# Minibinder variants against a Rhodobacterales DUF2267 domain-containing protein

Target sequence: MPMPWTFRHPGKEWTAFLDDIREIMDTPSSNVAYTAAEGVFAAFRARLSIQTALDFAQVLPSVPRALFVQGWRVADPLPWAGPDDYLAEVRALRADHNFVSDNAVEAVSYALHRALRPGDLDRALARIGPEAQAFWRLEGYAPEDLAPGIR

Starting binder sequence: SREERREARLRRRAGGGSPAERAERRRLARRAEDLLRYLERRGGLMSDEQARLAEHYLRRFDYMSPRSQRLFVETLEDIAAQ

The two are predicted to dock like this:
Amino acid sequence: MPMPWTFRHPGKEWTAFLDDIREIMDTPSSNVAYTAAEGVFAAFRARLSIQTALDFAQVLPSVPRALFVQGWRVADPLPWAGPDDYLAEVRALRADHNFVSDNAVEAVSYALHRALRPGDLDRALARIGPEAQAFWRLEGYAPEDLAPGIR
Amino acid sequence: SREERREARLRRRAGGGSPAERAERRRLARRAEDLLRYLERRGGLMSDEQARLAEHYLRRFDYMSPRSQRLFVETLEDIAAQ
Repeated sequence: MPMPWTFRHPGKEWTAFLDDIREIMDTPSSNVAYTAAEGVFAAFRARLSIQTALDFAQVLPSVPRALFVQGWRVADPLPWAGPDDYLAEVRALRADHNFVSDNAVEAVSYALHRALRPGDLDRALARIGPEAQAFWRLEGYAPEDLAPGIR
Repeated sequence: SREERREARLRRRAGGGSPAERAERRRLARRAEDLLRYLERRGGLMSDEQARLAEHYLRRFDYMSPRSQRLFVETLEDIAAQ
């Protein structure tokens, strides 16, 4: 059986993922987009049991999956919170000053919806629960805006 | 088009607000300008990339959400306090 697409073209998929984040955050910097992805994944992962986090990671493309588990230390799940709390966690993650905008979760959610087959993210989130659905929910996007690129 | 929708989204975020909200945005903009000028004169506190990003955001300050405007100013203040 041939390798899955996400293992054959990980660099192109990763570049597209960062480009989508950069678009929504209106930043020219891939480092800012990376920091957003890292922080948002860490904030989300912190709310999941170990098994749930591993199950969720299975639906991710290869490079986002690696980022999702990067730096993970096992701990009791944190309670779900609100957008302001998640943004504060994203900003606190980096040692150096960063310019992550307040729409970081929206930007990463946009990129992640577009990186997966239509509906795959939504189905994975439904298996976790309503707080996980709320974490990634996008308002004001048409379905065609979230359709995967040719990638 | 995608670019037209993006620009419309940014304009919607920038427009409007109460007189108090508009005054706060003007205050934050002046603060950001003063901080960036200070950091550029002082030197050594920002990388070239950080300076470029700060200039980018200052040019687009009015399109940023109120929360992003505050975060931008706070980031510059943190850099200045190093």

All structures and binding outcomes described here were predicted by computer rather than measured.

## Gln50→His

Gln50→His, in binder helix 3, was predicted to be very helpful relative to the starting design. Gln50 had packed against target Phe99, whereas His50 also reached His97, suggesting that a flat ring suited this aromatic loop. Binder Thr75 gained a hydrogen bond to the target's Asn98 backbone, and Tyr57 and Ile79 gained packing on target Thr27 and Phe99, respectively. Binder Arg67 and Asp78 lost some packing. This variant became the running best.

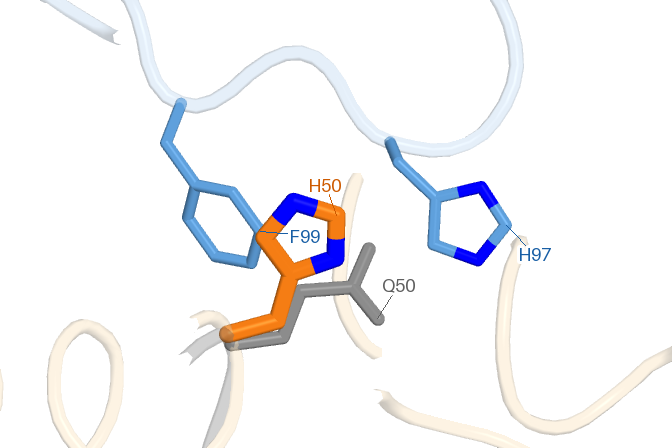
Gln50→His beside target His97 and Phe99, with the old side chain in gray, the new one in orange and target residues in blue. Dashes in these pictures mark polar contacts in a single prediction; the text follows the consensus of the predictions, so the two can differ.

## Ile79→Phe

In helix 4, Ile79→Phe was predicted to be very harmful and was not kept. Both side chains packed against target His97 and Phe99, but binder His50 lost contact with His97 in the variant. The larger ring may have competed for that surface.

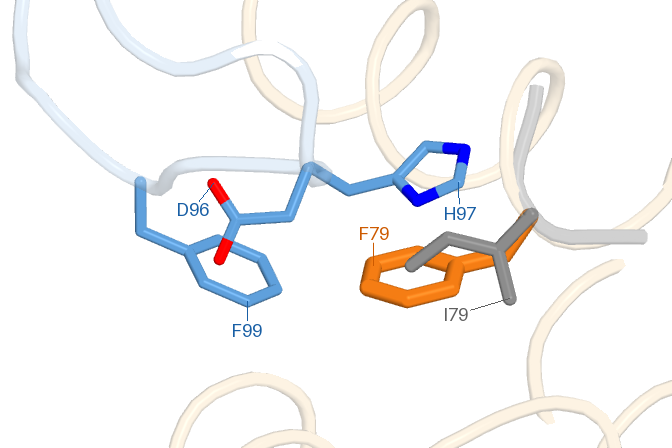
Ile79→Phe with target Asp96, His97 and Phe99.

## Arg9→Tyr

The helix 1 mutation Arg9→Tyr was predicted to be helpful. Arg9 had rested against target Tyr141. Tyr9 instead packed on Ile24 and Glu106 and hydrogen-bonded to Asn103 and Glu106, so a ring with a polar tip appeared to suit this mixed surface. The mutation joined His50 in the running best.

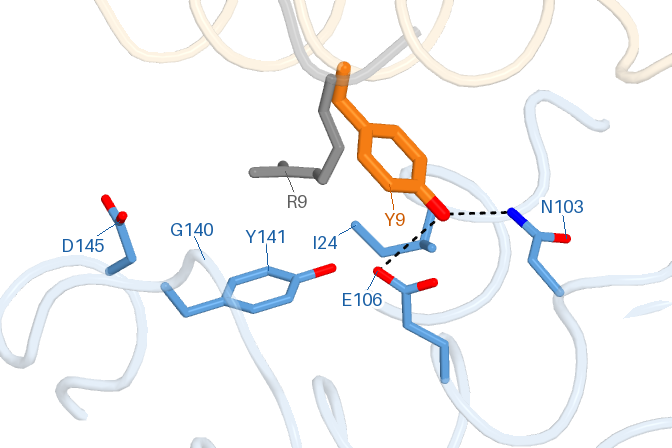
Arg9→Tyr with target Ile24, Asn103, Glu106, Gly140, Tyr141 and Asp145.

## Ala54→His

Ala54→His, in helix 3, was predicted to be severely harmful and was discarded. Ala54 had only grazed target Phe99, and the variant could not be placed reliably on the target. There was probably too little room for a ring.

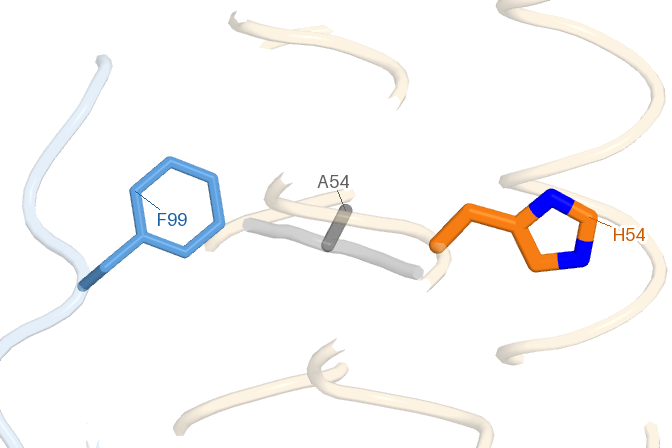
Ala54→His near target Phe99, with the variant superimposed on the earlier design's pose.

## Ile79→Phe in the Tyr9 background

With Tyr9 present, Ile79→Phe was predicted to be harmless but brought no gain, so Ile79 stayed. Phe79 again packed on target His97 and Phe99, while binder His50 again lost His97. Binder Ala54 gained packing on Phe99, and Leu71 lost its backbone hydrogen bond to target Arg91. Because the His50 contact disappeared in both backgrounds, its loss alone could not explain the earlier penalty.

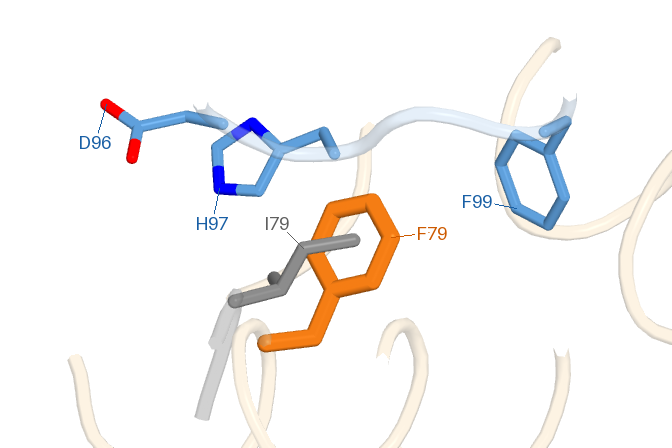
Ile79→Phe in the Tyr9 background, with target Asp96, His97 and Phe99.

## Arg13→Leu

A large harmful effect was predicted for Arg13→Leu in helix 1, and it was dropped. Arg13 had formed a salt bridge with target Asp102 and packed on Asn103, whereas leucine made no consistent contact. Binder Arg2 and Arg6 also lost salt bridges to target Asp20 and Asp26, respectively, although Arg2 gained packing on Tyr110. Removing this charge may have loosened the helix's hold on the acidic surface.

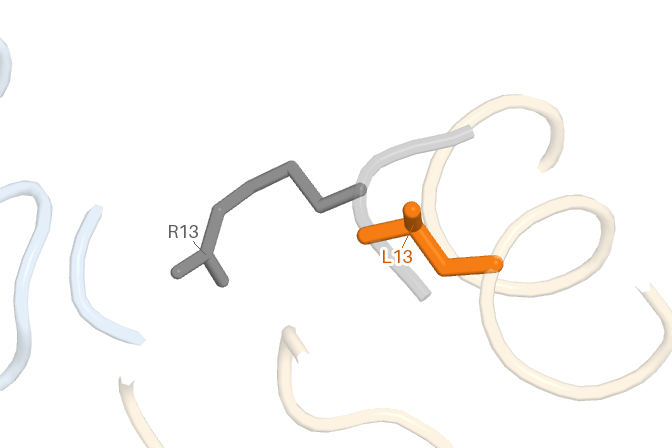
Arg13→Leu, with the earlier binder superimposed on the new pose and no target residue close enough to draw.

## Ser68→Gln

Ser68→Gln, in helix 4, was predicted to be highly harmful, and serine was retained. Ser68 had hydrogen-bonded to both the backbone and side chain of target Asp102. The variant had no dependable binding pose, perhaps because glutamine was too long for such close pairing.

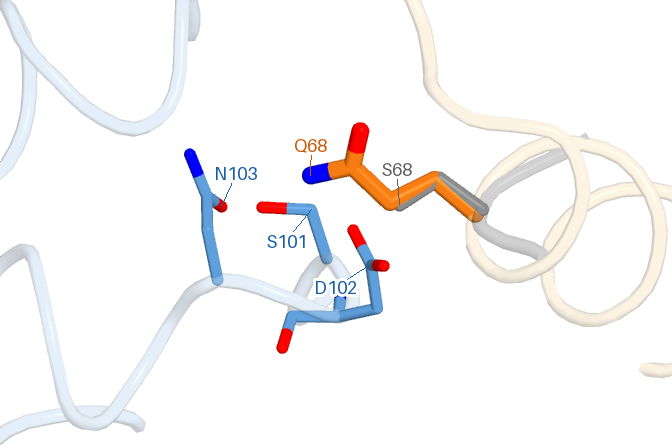
Ser68→Gln near target Ser101, Asp102 and Asn103, with the variant superimposed on the earlier design's pose.

## Asp78→Ser

Asp78→Ser, also in helix 4, was predicted to be helpful and was carried into the running best. Both side chains only brushed target Ala95 and Asp96, so the contacts did not explain the gain. Removing a negative charge near Asp96 may have eased repulsion.

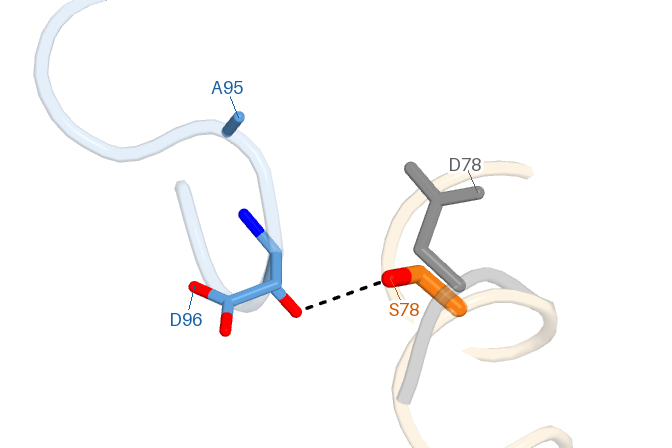
Asp78→Ser with target Ala95 and Asp96.

## Tyr57→Phe

Removing a hydroxyl from helix 3 through Tyr57→Phe was predicted to be very harmful. Tyr57 had packed on target Thr27 and Phe99 and hydrogen-bonded to Thr27 and the Phe99 backbone. No reliable pose emerged with phenylalanine, suggesting that this polar link between target loops was important. Tyrosine was kept.

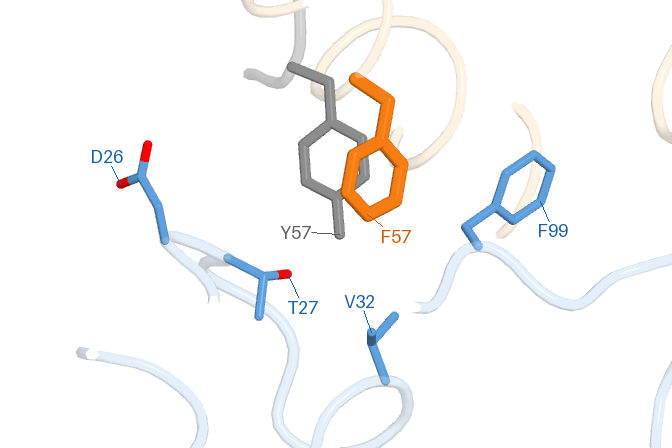
Tyr57→Phe with target Asp26, Thr27, Val32 and Phe99.

## Thr75→Tyr

Thr75→Tyr, in helix 4, was predicted to be strongly harmful and was rejected. Thr75 had nestled against target His97, Asn98 and Phe99, hydrogen-bonding to Arg91 and the Asn98 backbone. The variant's placement was uncertain; tyrosine was probably too bulky to put its hydroxyl in the same spot.

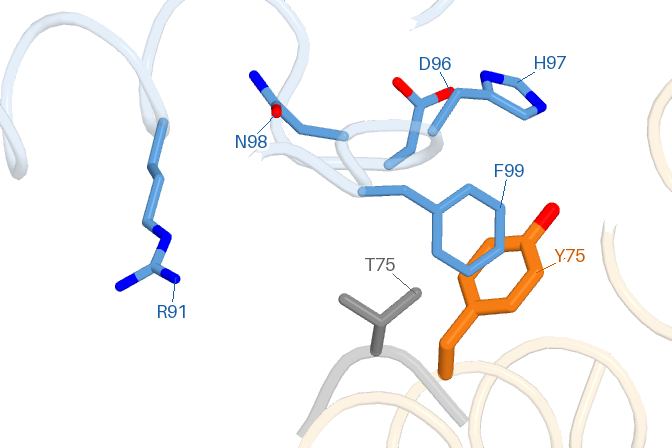
Thr75→Tyr with target Arg91, Asp96, His97, Asn98 and Phe99.

## Phe72→Tyr

Adding a hydroxyl in helix 4 through Phe72→Tyr was predicted to be harmful, and Phe72 remained. Either ring packed on target Phe99, and binder Ala54 gained packing there in the variant. These contacts did not account for the decline, although burying a hydroxyl without a partner could have been costly.

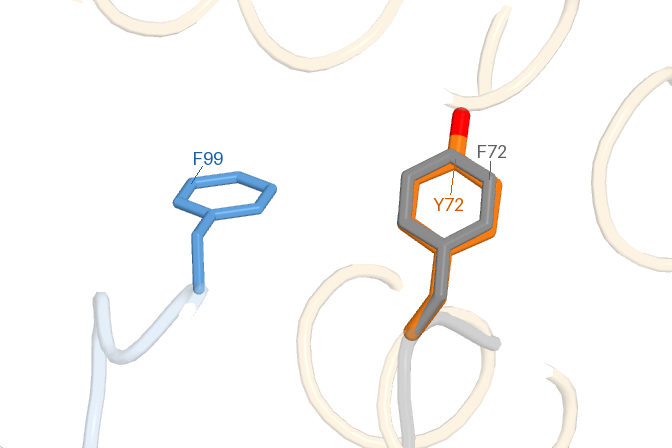
Phe72→Tyr beside target Phe99.

## Arg13→Tyr

Arg13→Tyr was predicted to be very harmful and was not adopted. Tyrosine lost arginine's contacts with target Asp102 and Asn103 and found no stable replacement. Nearby binder Tyr9 also let go of target Ile24 and Glu106, while Arg2 and Arg5 gained packing on target Tyr110 and Tyr141, respectively. As with leucine, a neutral side chain here seemed to unsettle helix 1.

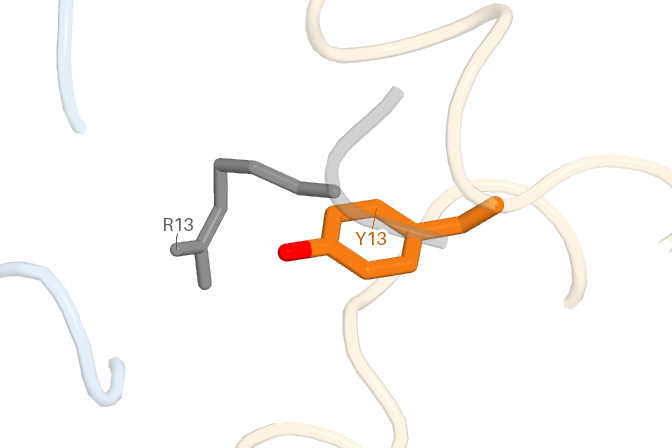
Arg13→Tyr, with the earlier binder superimposed on the new pose and no target residue close enough to draw.

## Tyr9→Phe

Tyr9→Phe was predicted to be harmful, leaving the running best unchanged. Phe9 still packed on target Glu106 but lost the Ile24 contact and the hydrogen bonds to Asn103 and Glu106. The hydroxyl therefore seemed to contribute beyond the ring itself.

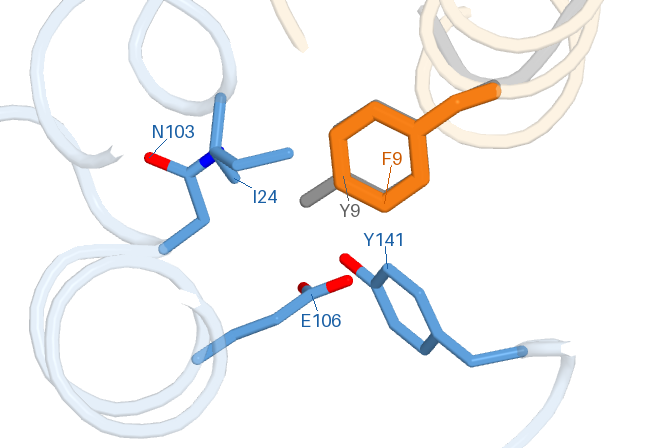
Tyr9→Phe with target Ile24, Asn103, Glu106 and Tyr141.

## Ser68→Asp

For Ser68→Asp, the predicted effect was severely harmful, and the mutation was set aside. As with glutamine, no trustworthy pose was obtained. Aspartate would replace serine's hydrogen-bond donor with a like charge beside target Asp102. Together, these variants suggested a need for a small, neutral donor.

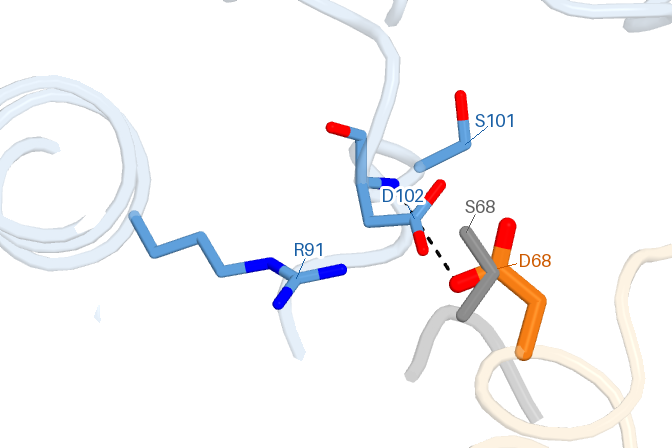
Ser68→Asp with target Arg91, Ser101 and Asp102.

## Arg13→Lys

The charge-preserving Arg13→Lys was predicted to be harmful, though less so than leucine or tyrosine. Lys13 formed a salt bridge with target Glu106 in place of arginine's contacts with Asp102 and Asn103. Positive charge apparently supplied part of the benefit, with arginine's longer reach and broad guanidinium group adding more. Arg13 stayed.

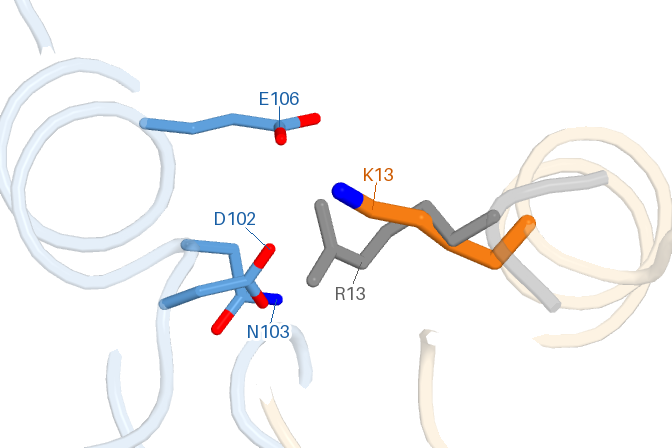
Arg13→Lys with target Asp102, Asn103 and Glu106.

## Leu71→Arg

In helix 4, Leu71→Arg was predicted to be very harmful and was discarded. Leu71 had packed on target Arg91 and Asp102, with its backbone hydrogen-bonded to Arg91. The variant did not settle into a reliable pose, possibly because a long, positive side chain crowded and repelled Arg91.

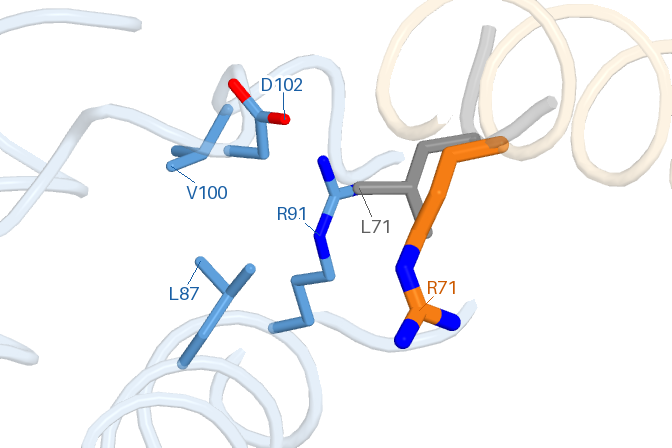
Leu71→Arg with target Leu87, Arg91, Val100 and Asp102.

## Arg60→His

Arg60→His, in helix 3, was predicted to be highly harmful and was not retained. A hydrogen bond replaced the salt bridge to target Asp26. Shorter and mostly uncharged, histidine was probably a poorer partner for this carboxylate.

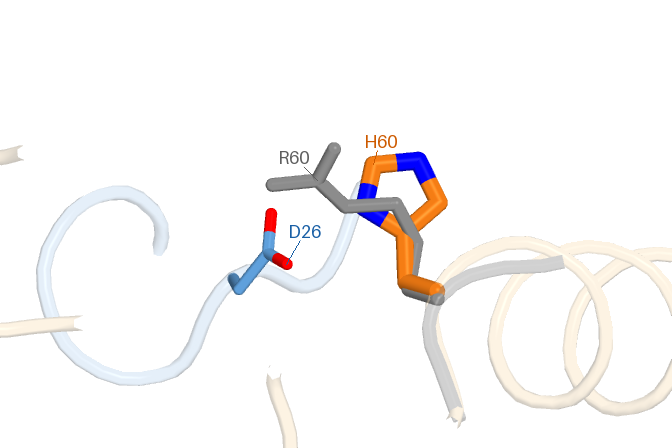
Arg60→His beside target Asp26.

## Tyr9→Ile

Tyr9→Ile was predicted to be very harmful, and tyrosine was kept. Ile9 packed on target Ile24 and Tyr141 but lost tyrosine's interactions with Asn103 and Glu106. It fared worse than phenylalanine, consistent with roles for both the ring and the hydroxyl.

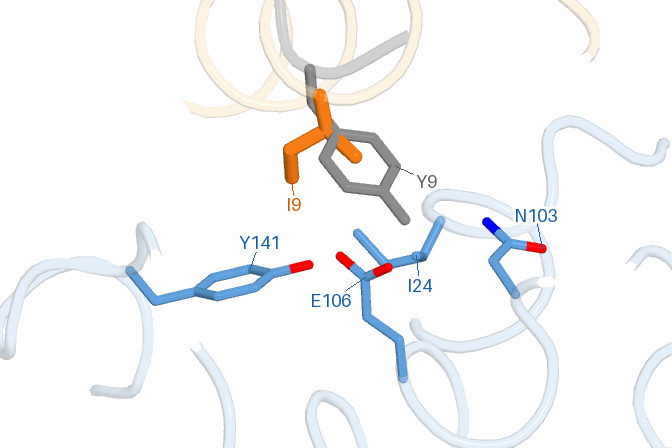
Tyr9→Ile with target Ile24, Asn103, Glu106 and Tyr141.

## Final design

The best design overall carried Arg9→Tyr/Gln50→His/Asp78→Ser. It was predicted to bind far better than the starting design, with a confidently modelled interface.

Final binder sequence: SREERREAYLRRRAGGGSPAERAERRRLARRAEDLLRYLERRGGLMSDEHARLAEHYLRRFDYMSPRSQRLFVETLESIAAQ

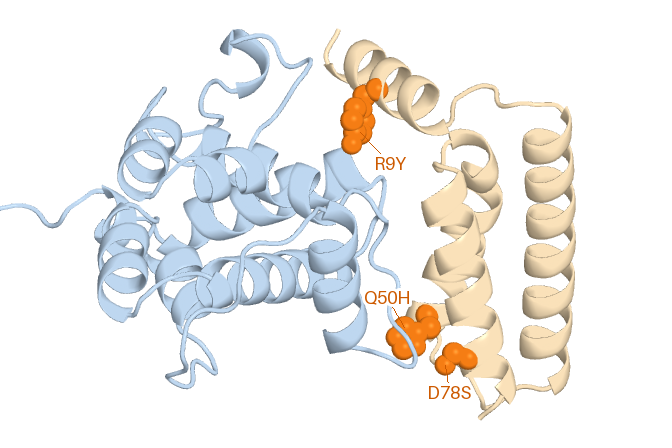
The final complex, with the target in pale blue, the binder in pale orange and side chains that differ from the start as orange spheres.

## What the predictions favored

Around the target's His97–Phe99 loop, the predictions favored close packing by binder His50, Phe72 and Ile79, a small Ala54, and hydrogen-bonding hydroxyls on Tyr57 and Thr75. Beside target Asp102 and Arg91, they favored the small donor Ser68 and the hydrophobic Leu71.

On the target's acidic surface, arginine was preferred at binder positions 13 and 60, pairing with Asp102 and Asp26. Position 9 favored tyrosine, which combined packing with hydrogen bonds to target Asn103 and Glu106. Near target Asp96, serine was preferred to aspartate at binder position 78.

The changes to avoid were added bulk at binder positions 54, 68 and 75, like charges facing target Asp102 or Arg91, and replacement of Arg13 or Arg60. The predictions also disfavored removing the hydroxyl from Tyr9 or Tyr57, or adding one to Phe72. Phenylalanine at position 79 was harmless at best.